# Fitting an antibody Fv to a KBTBD2 BACK domain

Opposite charges lie close together on this site, so a side chain that complements one may repel its neighbor, and any polar group it buries needs a partner to replace water. The target was the BACK domain of Kelch repeat and BTB domain-containing protein 2 (KBTBD2) from Pongo abelii. All structures and binding changes here were computed by modelling each variant's interface, and none was measured.

Target sequence: CVRLLSFADLFSCEELKQSAKRMVEHKFTAVYHQDAFMQLSHDLLIDILSSDNLNVEKEETVREAAMLWLEYNTESRSQYLSSVLSQIRIDALSEVT

Starting Fv: VH: EVQLVESGGGLVQPGGSLRLSCAASGFTISGYKIHWVRQAPGKGLEWVGLIDPLRGKIIYDPKFQDRATISADNSKNTAYLQMNSLRAEDTAVYYCARSQRQYFDYWGQGTLVTVSS VL: DIQMTQSPSSLSASVGDRVTITCRASRDILDDLNWYQQKPGKAPKVLIYYADNLVEGVPSRFSGSGSGTDYTLTISSLQPEDFATYYCLQYYSDVRTFGQGTKVEIK

Here is the predicted structure of the unmutated complex.
Amino acid sequence: CVRLLSFADLFSCEELKQSAKRMVEHKFTAVYHQDAFMQLSHDLLIDILSSDNLNVEKEETVREAAMLWLEYNTESRSQYLSSVLSQIRIDALSEVT
Amino acid sequence: EVQLVESGGGLVQPGGSLRLSCAASGFTISGYKIHWVRQAPGKGLEWVGLIDPLRGKIIYDPKFQDRATISADNSKNTAYLQMNSLRAEDTAVYYCARSQRQYFDYWGQGTLVTVSS
Amino acid sequence: DIQMTQSPSSLSASVGDRVTITCRASRDILDDLNWYQQKPGKAPKVLIYYADNLVEGVPSRFSGSGSGTDYTLTISSLQPEDFATYYCLQYYSDVRTFGQGTKVEIK
């Protein structure tokens, strides 16, 4: 479903993009470790991480996903640190650590 | 400790308005979604809407959209529900609840609104 | 608007019984479903999210199952504290919708 999302975005197929996005949201905990997730564009990553419907128990999972994406290519992605991390509900993290 | 406390309930005449407060403690509401849920006496739960202060997003059940307004004041750590044009069917206990993404992990005790002439 | 239909609306059971409550959605909700328990005079409490994930601290006698449009809450061995009303909630849509509720009573 992550490859399908990237494909739909590349070809501007908005209906397919929204359907694929819902699948990524639903299966988030199963997909955020996948190589296809690491290849998401910055804009698609932001779209996913900002979603109200991400199927996660704890915000720490979202933080981990964000960090894995950023660390996948730190040379090119360090410029996105602020925008990506701003999608995380920081106040929810304080309840765990 | 995480707590949500609703207030502002009471007796209201038909056609009137209510403004309920959901005061949060033990967490900062700007990092969470705050939901309003009501329950008429002897009836089931009914979702009214939510506010997500982090995303600047407010969602209503269409049933209430014309007469409900949900807002938040981050400086007071409080969310609000305003409803206008009240009817007897709006008599209910009104709860606020928080969520990170998908489920309501903490709820208030509720505040009773009675609409009666 | 996604409609959630619970069944039964009420049931009577004895301590130790296996209890099953179902929830049917008007469309596929891709497992975006919670189960809540509510005791009289109290706010609801979440039991299960994502159809089958048990929330931390909830007793293991509670379990969820199902997919697509049909979902089930099971209590494997009913305890005295389990007499309550149970609700499903879909969160597939931005507009959340509760089922009508299922009241579990002492026989």

H: and L: mark the antibody's heavy and light chains, and residues without a prefix belong to the target. Numbering is sequential along each chain and follows no antibody scheme. Each candidate was compared with the parent sequence, the best design up to that point.

## H:Asp52Tyr

With H:Asp52Tyr in place, the binder was predicted to underperform the parent sequence. The CDR-H2 aspartate had formed a salt bridge with Arg89, despite lying near the target's own Asp52. Tyrosine removed that charge and added bulk, but the candidate could not be placed reliably, leaving the cause uncertain.

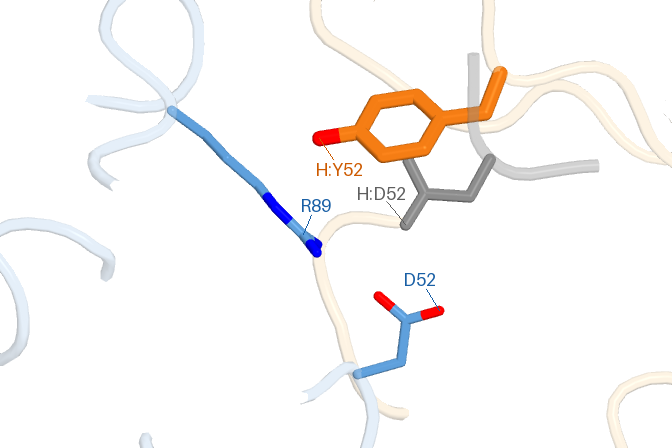
H:Asp52Tyr near target Asp52 and Arg89, with the old side chain gray, the new one orange and target residues blue. These views use one predicted model apiece and draw its polar contacts as dashes; the text follows the consensus of the predictions, so the two can differ.

## H:Gln102Lys

Scoring H:Gln102Lys suggested essentially unchanged binding. Both side chains at this CDR-H3 position hydrogen-bonded to the Val56 backbone, while packing shifted from Asn55 to Val56 and Glu57. The added charge found no salt bridge, and H:Gln100 lost its bond to the Glu59 backbone.

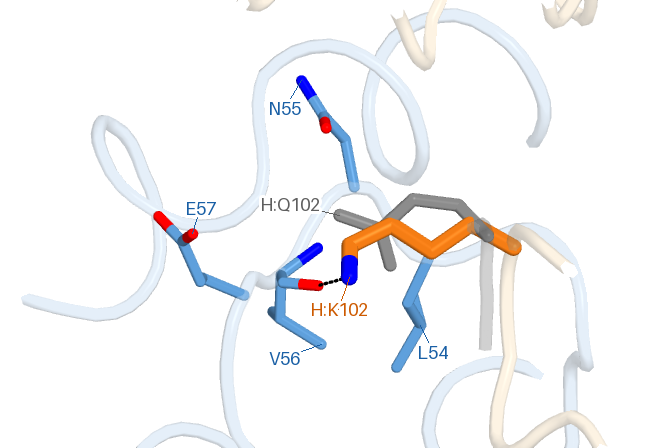
H:Gln102Lys with target Leu54, Asn55, Val56 and Glu57.

## H:Arg101His

Benchmarked against the parent sequence, H:Arg101His ranked about equally for predicted binding. The CDR-H3 arginine had bonded to the Leu49 and Ser51 backbones, packed against Leu54 and Val62, and paired with Glu59, though near the like charge of Arg89. Histidine rested on Val56 and hydrogen-bonded to Glu59. Keeping that polar link while easing repulsion may have offset the losses.

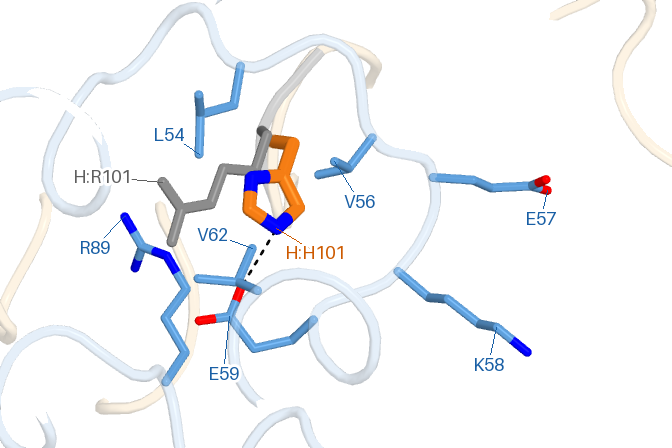
H:Arg101His with target residues including Val56, Glu59 and Arg89.

## H:Arg55Asn

The next substitution, H:Arg55Asn, left modelled binding about the same. The CDR-H2 arginine had touched Ser50 and hydrogen-bonded to Gln87, whereas asparagine made no lasting target contact. Relief of repulsion from Arg89 and a new bond between L:Asp32 and Asn53 may have compensated.

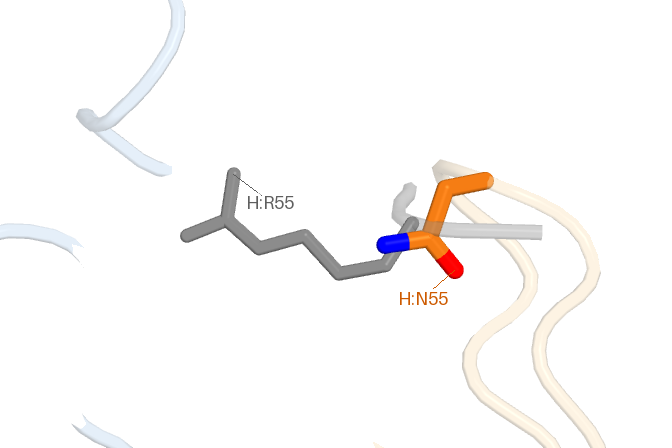
H:Arg55Asn, with the old binder laid onto the new pose and no target residue close enough to draw.

## H:Gln100Phe

Carrying H:Gln100Phe, the binder outperformed the parent sequence in the prediction. The CDR-H3 glutamine had touched Ala92 and made backbone-mediated bonds with Glu59 and Arg89. Phenylalanine packed against Val56, Lys58, Glu59, Arg89 and Ala92, and the light chain gained contacts with Asn53. Long charged side chains have hydrocarbon stems, which probably helped make this a suitable seat for a nonpolar ring. The substitution was carried forward.

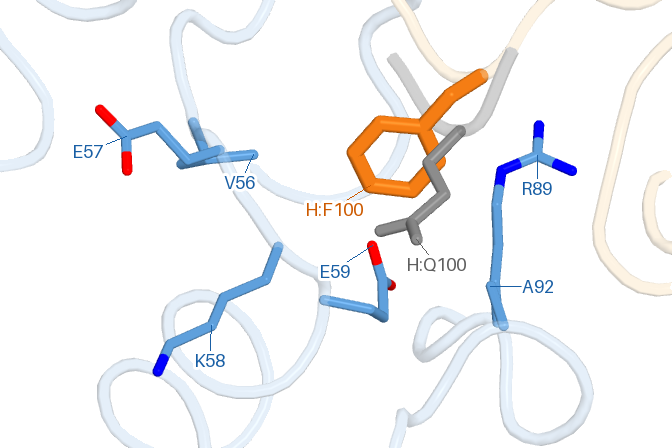
H:Gln100Phe among target Val56, Lys58, Glu59, Arg89 and Ala92.

## L:Tyr91Lys

Scoring L:Tyr91Lys pointed to no real change in binding. The CDR-L3 tyrosine had packed on Asn53. Lysine bonded to the Asp52 backbone and, through its own backbone, to Asn53. Although H:Asp52 and L:Asp94 no longer lay close to the target's Asp52, no net benefit emerged, and tyrosine stayed.

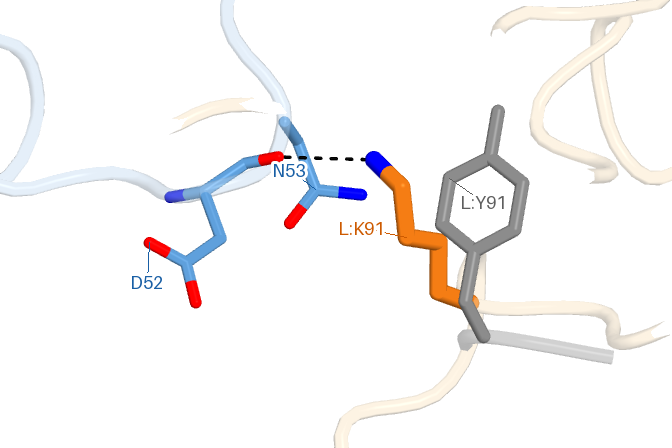
L:Tyr91Lys beside target Asp52 and Asn53.

## H:Lys33Met

Against the parent sequence, H:Lys33Met ranked higher for predicted binding. In the parent, this CDR-H1 lysine had packed on Asp52 and formed a salt bridge with it, but also lay near Arg89. Methionine kept the packing without the charge, and the H:Gly31 backbone regained a bond to Arg89. The salt bridge had apparently been worth less than the repulsion and desolvation it cost. Methionine joined the parent sequence.

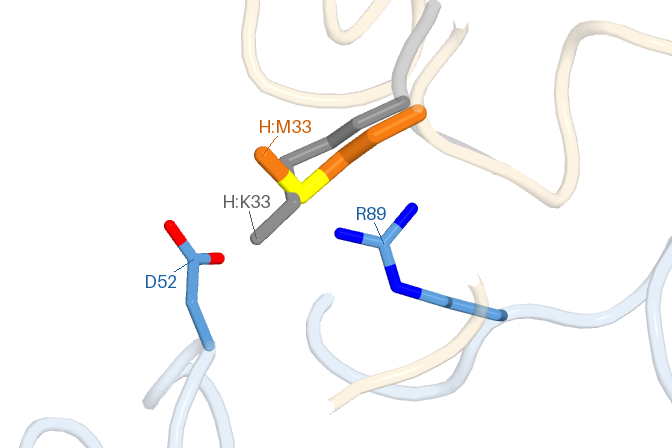
H:Lys33Met with target Asp52 and Arg89.

## H:Phe100Leu

With H:Phe100Leu, computed binding was largely unaffected. Leucine kept only the Lys58 contact from the ring's broad footprint, while H:Gln102 picked up packing on Leu54. The tie suggested that nonpolar character mattered more here than aromaticity. Phenylalanine was retained.

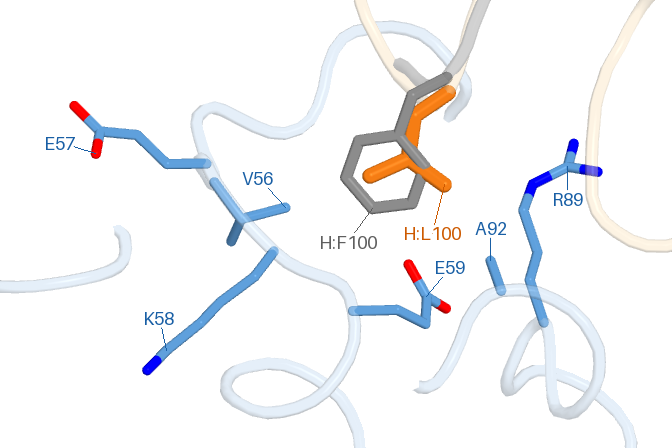
H:Phe100Leu among target Val56, Lys58, Glu59, Arg89 and Ala92.

## H:Thr28Ile

With H:Thr28Ile in place, the binder was predicted to match the parent sequence. Both branched side chains packed on Asp91 from CDR-H1, so the threonine hydroxyl appeared dispensable and extra hydrocarbon added little.

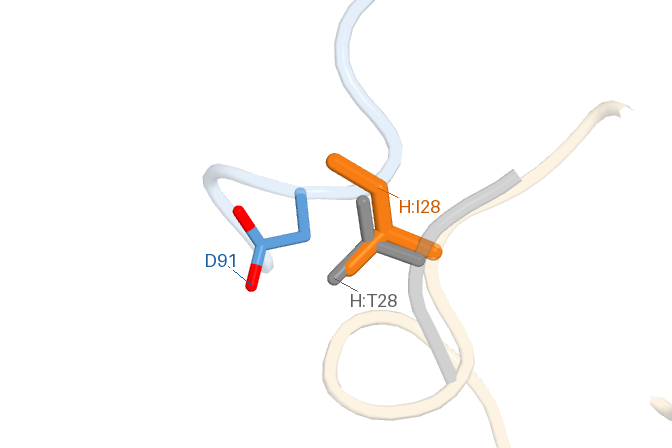
H:Thr28Ile beside target Asp91.

## H:Tyr32Phe

Scoring H:Tyr32Phe suggested similar binding. Either ring packed on Ala92 from CDR-H1. The tyrosine had bonded to Glu95 in the starting design but no longer did in this parent, which may explain why its hydroxyl was not missed.

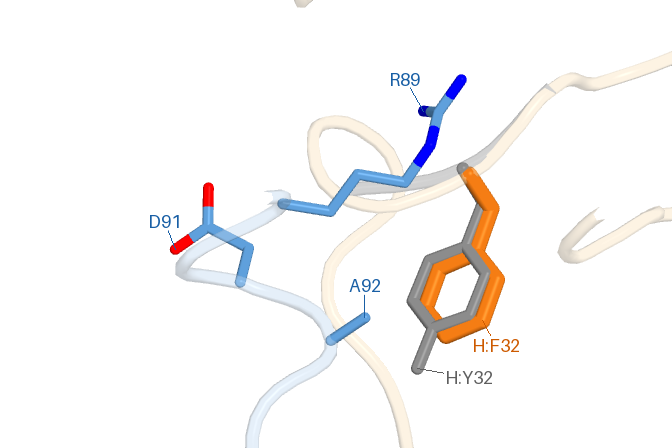
H:Tyr32Phe with target Arg89, Asp91 and Ala92.

## H:Arg101Ile

Benchmarked against the parent sequence, H:Arg101Ile ranked far lower for predicted binding. Isoleucine packed on Val56 but gave up the Glu59 salt bridge and the bonds to the Leu49 and Ser51 backbones. L:Asp32 also lost its bond to Asn53. Unlike histidine, tested on an earlier parent, isoleucine offered Glu59 no polar partner, a likely reason for the drop.

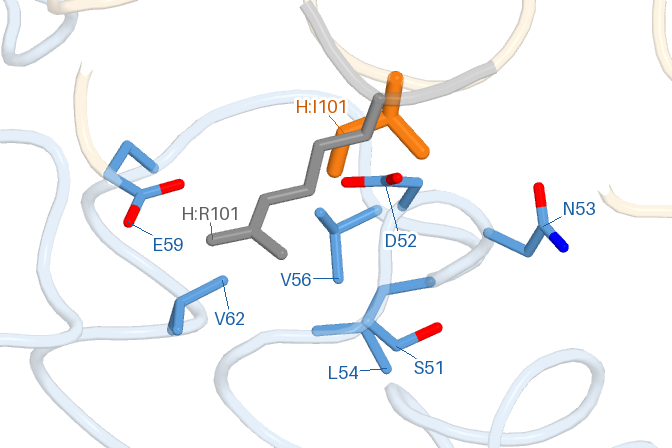
H:Arg101Ile with target residues including Ser51, Leu54, Val56 and Glu59.

## L:Leu30Trp

Enlarging a CDR-L1 side chain through L:Leu30Trp had little effect on modelled binding. Leucine had packed on Arg22, and tryptophan reached Ser19 as well. This helical surface seemed to accept more bulk without rewarding it.

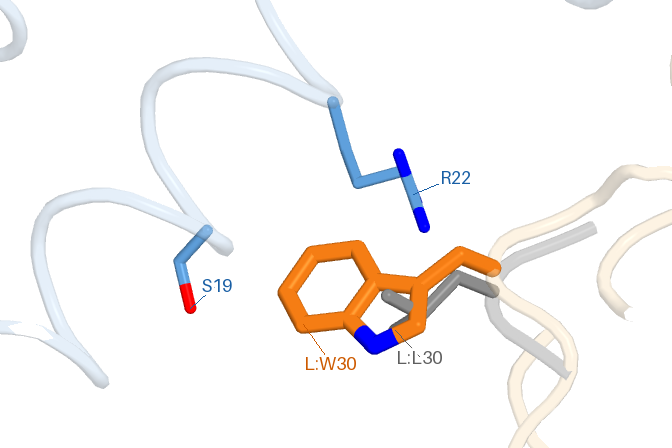
L:Leu30Trp against target Ser19 and Arg22.

## H:Phe100Gln

With the reversion H:Phe100Gln, the binder was predicted to fall far below the parent sequence. Glutamine touched Ala92 and bonded to Arg89 through its backbone, but the packing on Val56, Lys58 and Glu59 disappeared. H:Gln102, L:Asp32 and L:Tyr91 also lost contacts with Asn53. Since leucine had been tolerated, the amide's polarity was a likelier cause than the missing ring.

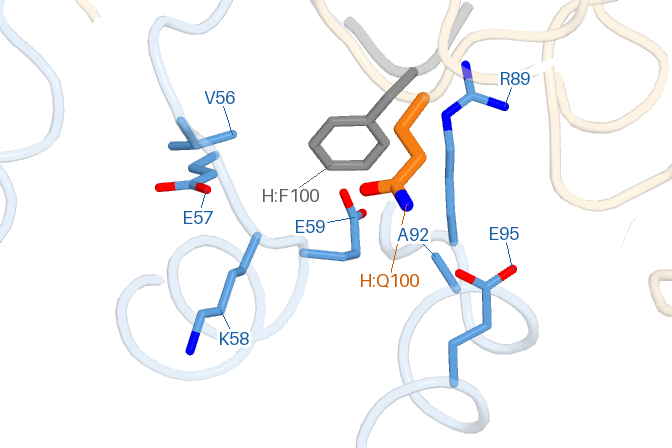
H:Phe100Gln among target Val56, Lys58, Glu59, Arg89 and Ala92.

## H:Gly31Asn

Scoring H:Gly31Asn suggested much poorer binding. Asparagine preserved the CDR-H1 backbone bond to Arg89 and added packing on Asp91. H:Thr28 and H:Tyr32 gained hydrogen bonds to Asp91, but H:Ser30 lost its own, and packing of H:Thr28 on Asp91 and H:Phe100 on Arg89 lapsed. Adding a side chain may have disturbed the loop's fit, though the contacts alone did not explain so large a fall.

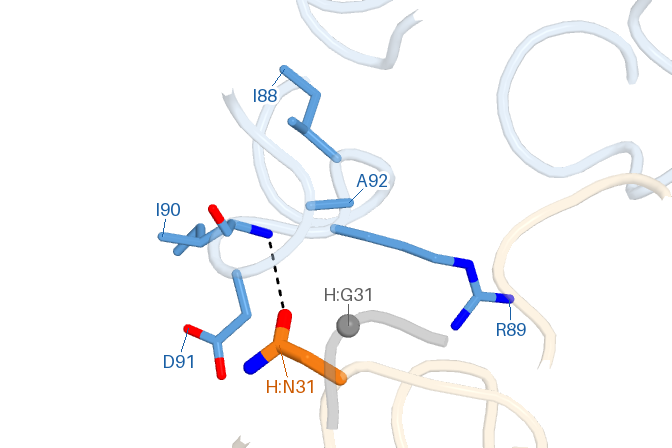
H:Gly31Asn beside the target stretch from Ile88 to Ala92.

## L:Leu30Phe

Compared with the parent sequence, L:Leu30Phe ranked about level for predicted binding. Phenylalanine kept the packing on Arg22 and added a backbone hydrogen bond to it. As with tryptophan, a ring brought no evident advantage over leucine.

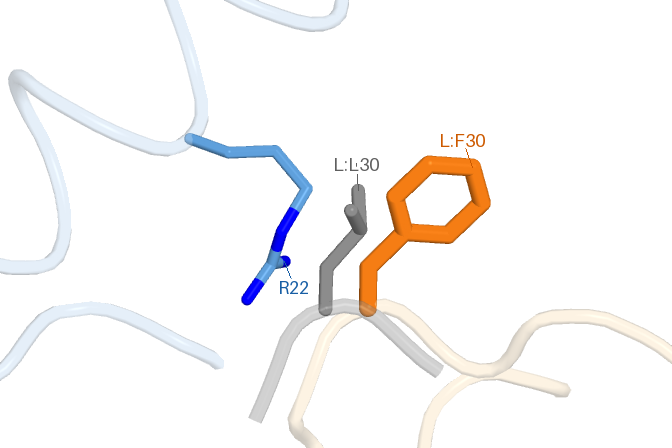
L:Leu30Phe against target Arg22.

## H:Tyr32Arg

The substitution H:Tyr32Arg diminished computed binding. Arginine still packed on Ala92 and added a salt bridge with Glu95. However, H:Thr28 and H:Ser30 lost their contacts with Asp91, and H:Phe100 no longer packed on Arg89. Given that phenylalanine had been tolerated, a ring probably supported this loop better than a flexible, charged chain.

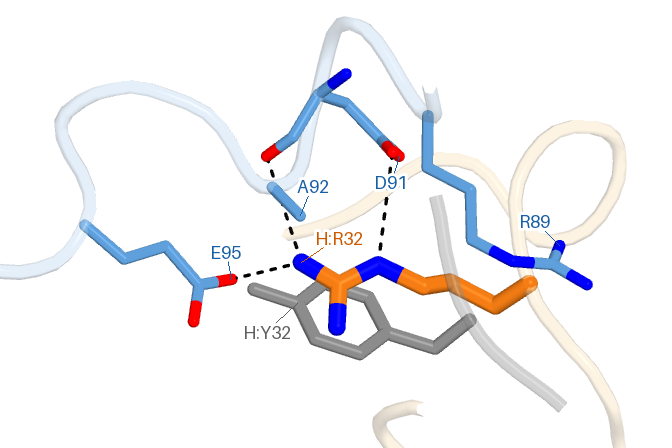
H:Tyr32Arg with target Arg89, Asp91, Ala92 and Glu95.

## H:Arg101Val

With H:Arg101Val in place, the binder was expected to underperform the parent sequence. Valine only grazed Asp52, Leu54 and Val56, and arginine's links to Glu59, Leu49 and Ser51 were gone. This again pointed to a need for a polar group, although the contacts did not show why valine cost less than isoleucine.

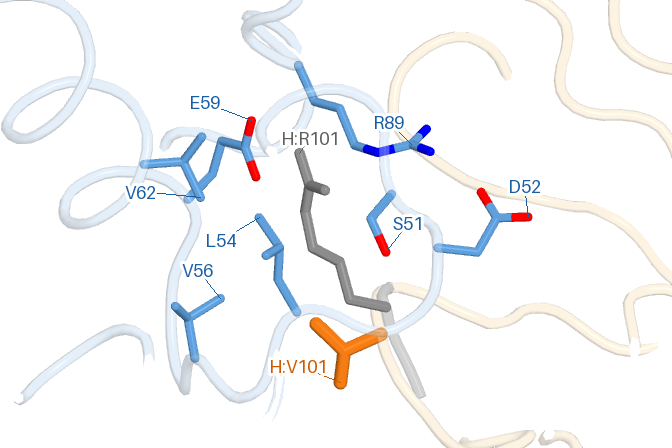
H:Arg101Val with target residues including Asp52, Leu54, Val56 and Glu59.

## L:Tyr91Lys alongside H:Met33

Scoring L:Tyr91Lys on the parent that now carried H:Met33 suggested better binding. A backbone hydrogen bond to Asn53 replaced tyrosine's packing. Around the target's Asp52, H:Ser99 gained a hydrogen bond, the like-charge approach of H:Asp52 disappeared, and H:Lys57 lost its salt bridge. H:Arg55 and H:Arg101 added packing on Gln87 and Val56, respectively.

Lysine formed no salt bridge itself, so its benefit was probably indirect. Its earlier tie had come with H:Lys33 present, suggesting that a new positive charge helped only once that one was gone. The substitution was kept.

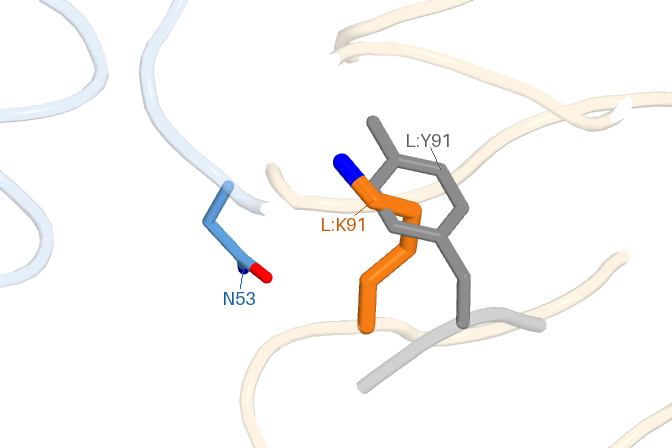
L:Tyr91Lys beside target Asn53.

## What the predictions favor at this site

The best design combined H:Gln100Phe, H:Lys33Met and L:Tyr91Lys. It ranked far above the starting Fv for predicted binding, and its interface was modelled with confidence.

Final Fv: VH: EVQLVESGGGLVQPGGSLRLSCAASGFTISGYMIHWVRQAPGKGLEWVGLIDPLRGKIIYDPKFQDRATISADNSKNTAYLQMNSLRAEDTAVYYCARSFRQYFDYWGQGTLVTVSS VL: DIQMTQSPSSLSASVGDRVTITCRASRDILDDLNWYQQKPGKAPKVLIYYADNLVEGVPSRFSGSGSGTDYTLTISSLQPEDFATYYCLQKYSDVRTFGQGTKVEIK

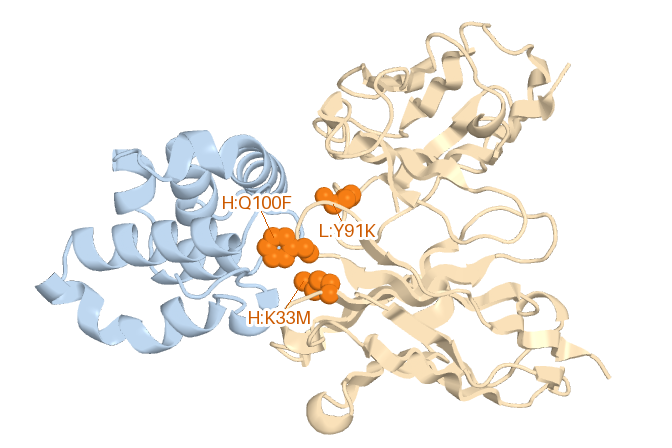
The final complex, with the target pale blue, the binder pale orange and the side chains that differ from the start as orange spheres.

The predictions favored two complementary side chains in CDR-H3. Position H:100 needed a nonpolar group near Lys58, either phenylalanine or leucine. Position H:101 needed a polar partner for Glu59, supplied by arginine or, on the starting parent, histidine.

Around the target's Asp52, Asn53 and Arg89, the placement of charge appeared decisive. The favored arrangement had neutral methionine at H:33, aspartate at H:52 paired with Arg89, and lysine at L:91, which helped only alongside that methionine. Along Arg89 to Ala92, CDR-H1 fared best with glycine at H:31 and an aromatic ring at H:32. The substitutions tried at H:28, H:55, H:102 and L:30 made little predicted difference.

The changes to avoid were glutamine at H:100, isoleucine or valine at H:101, asparagine at H:31, arginine at H:32 and, with less structural certainty, tyrosine at H:52. On this mixed-charge surface, the predictions rewarded a fit with the whole neighborhood more consistently than an added salt bridge or hydrogen bond.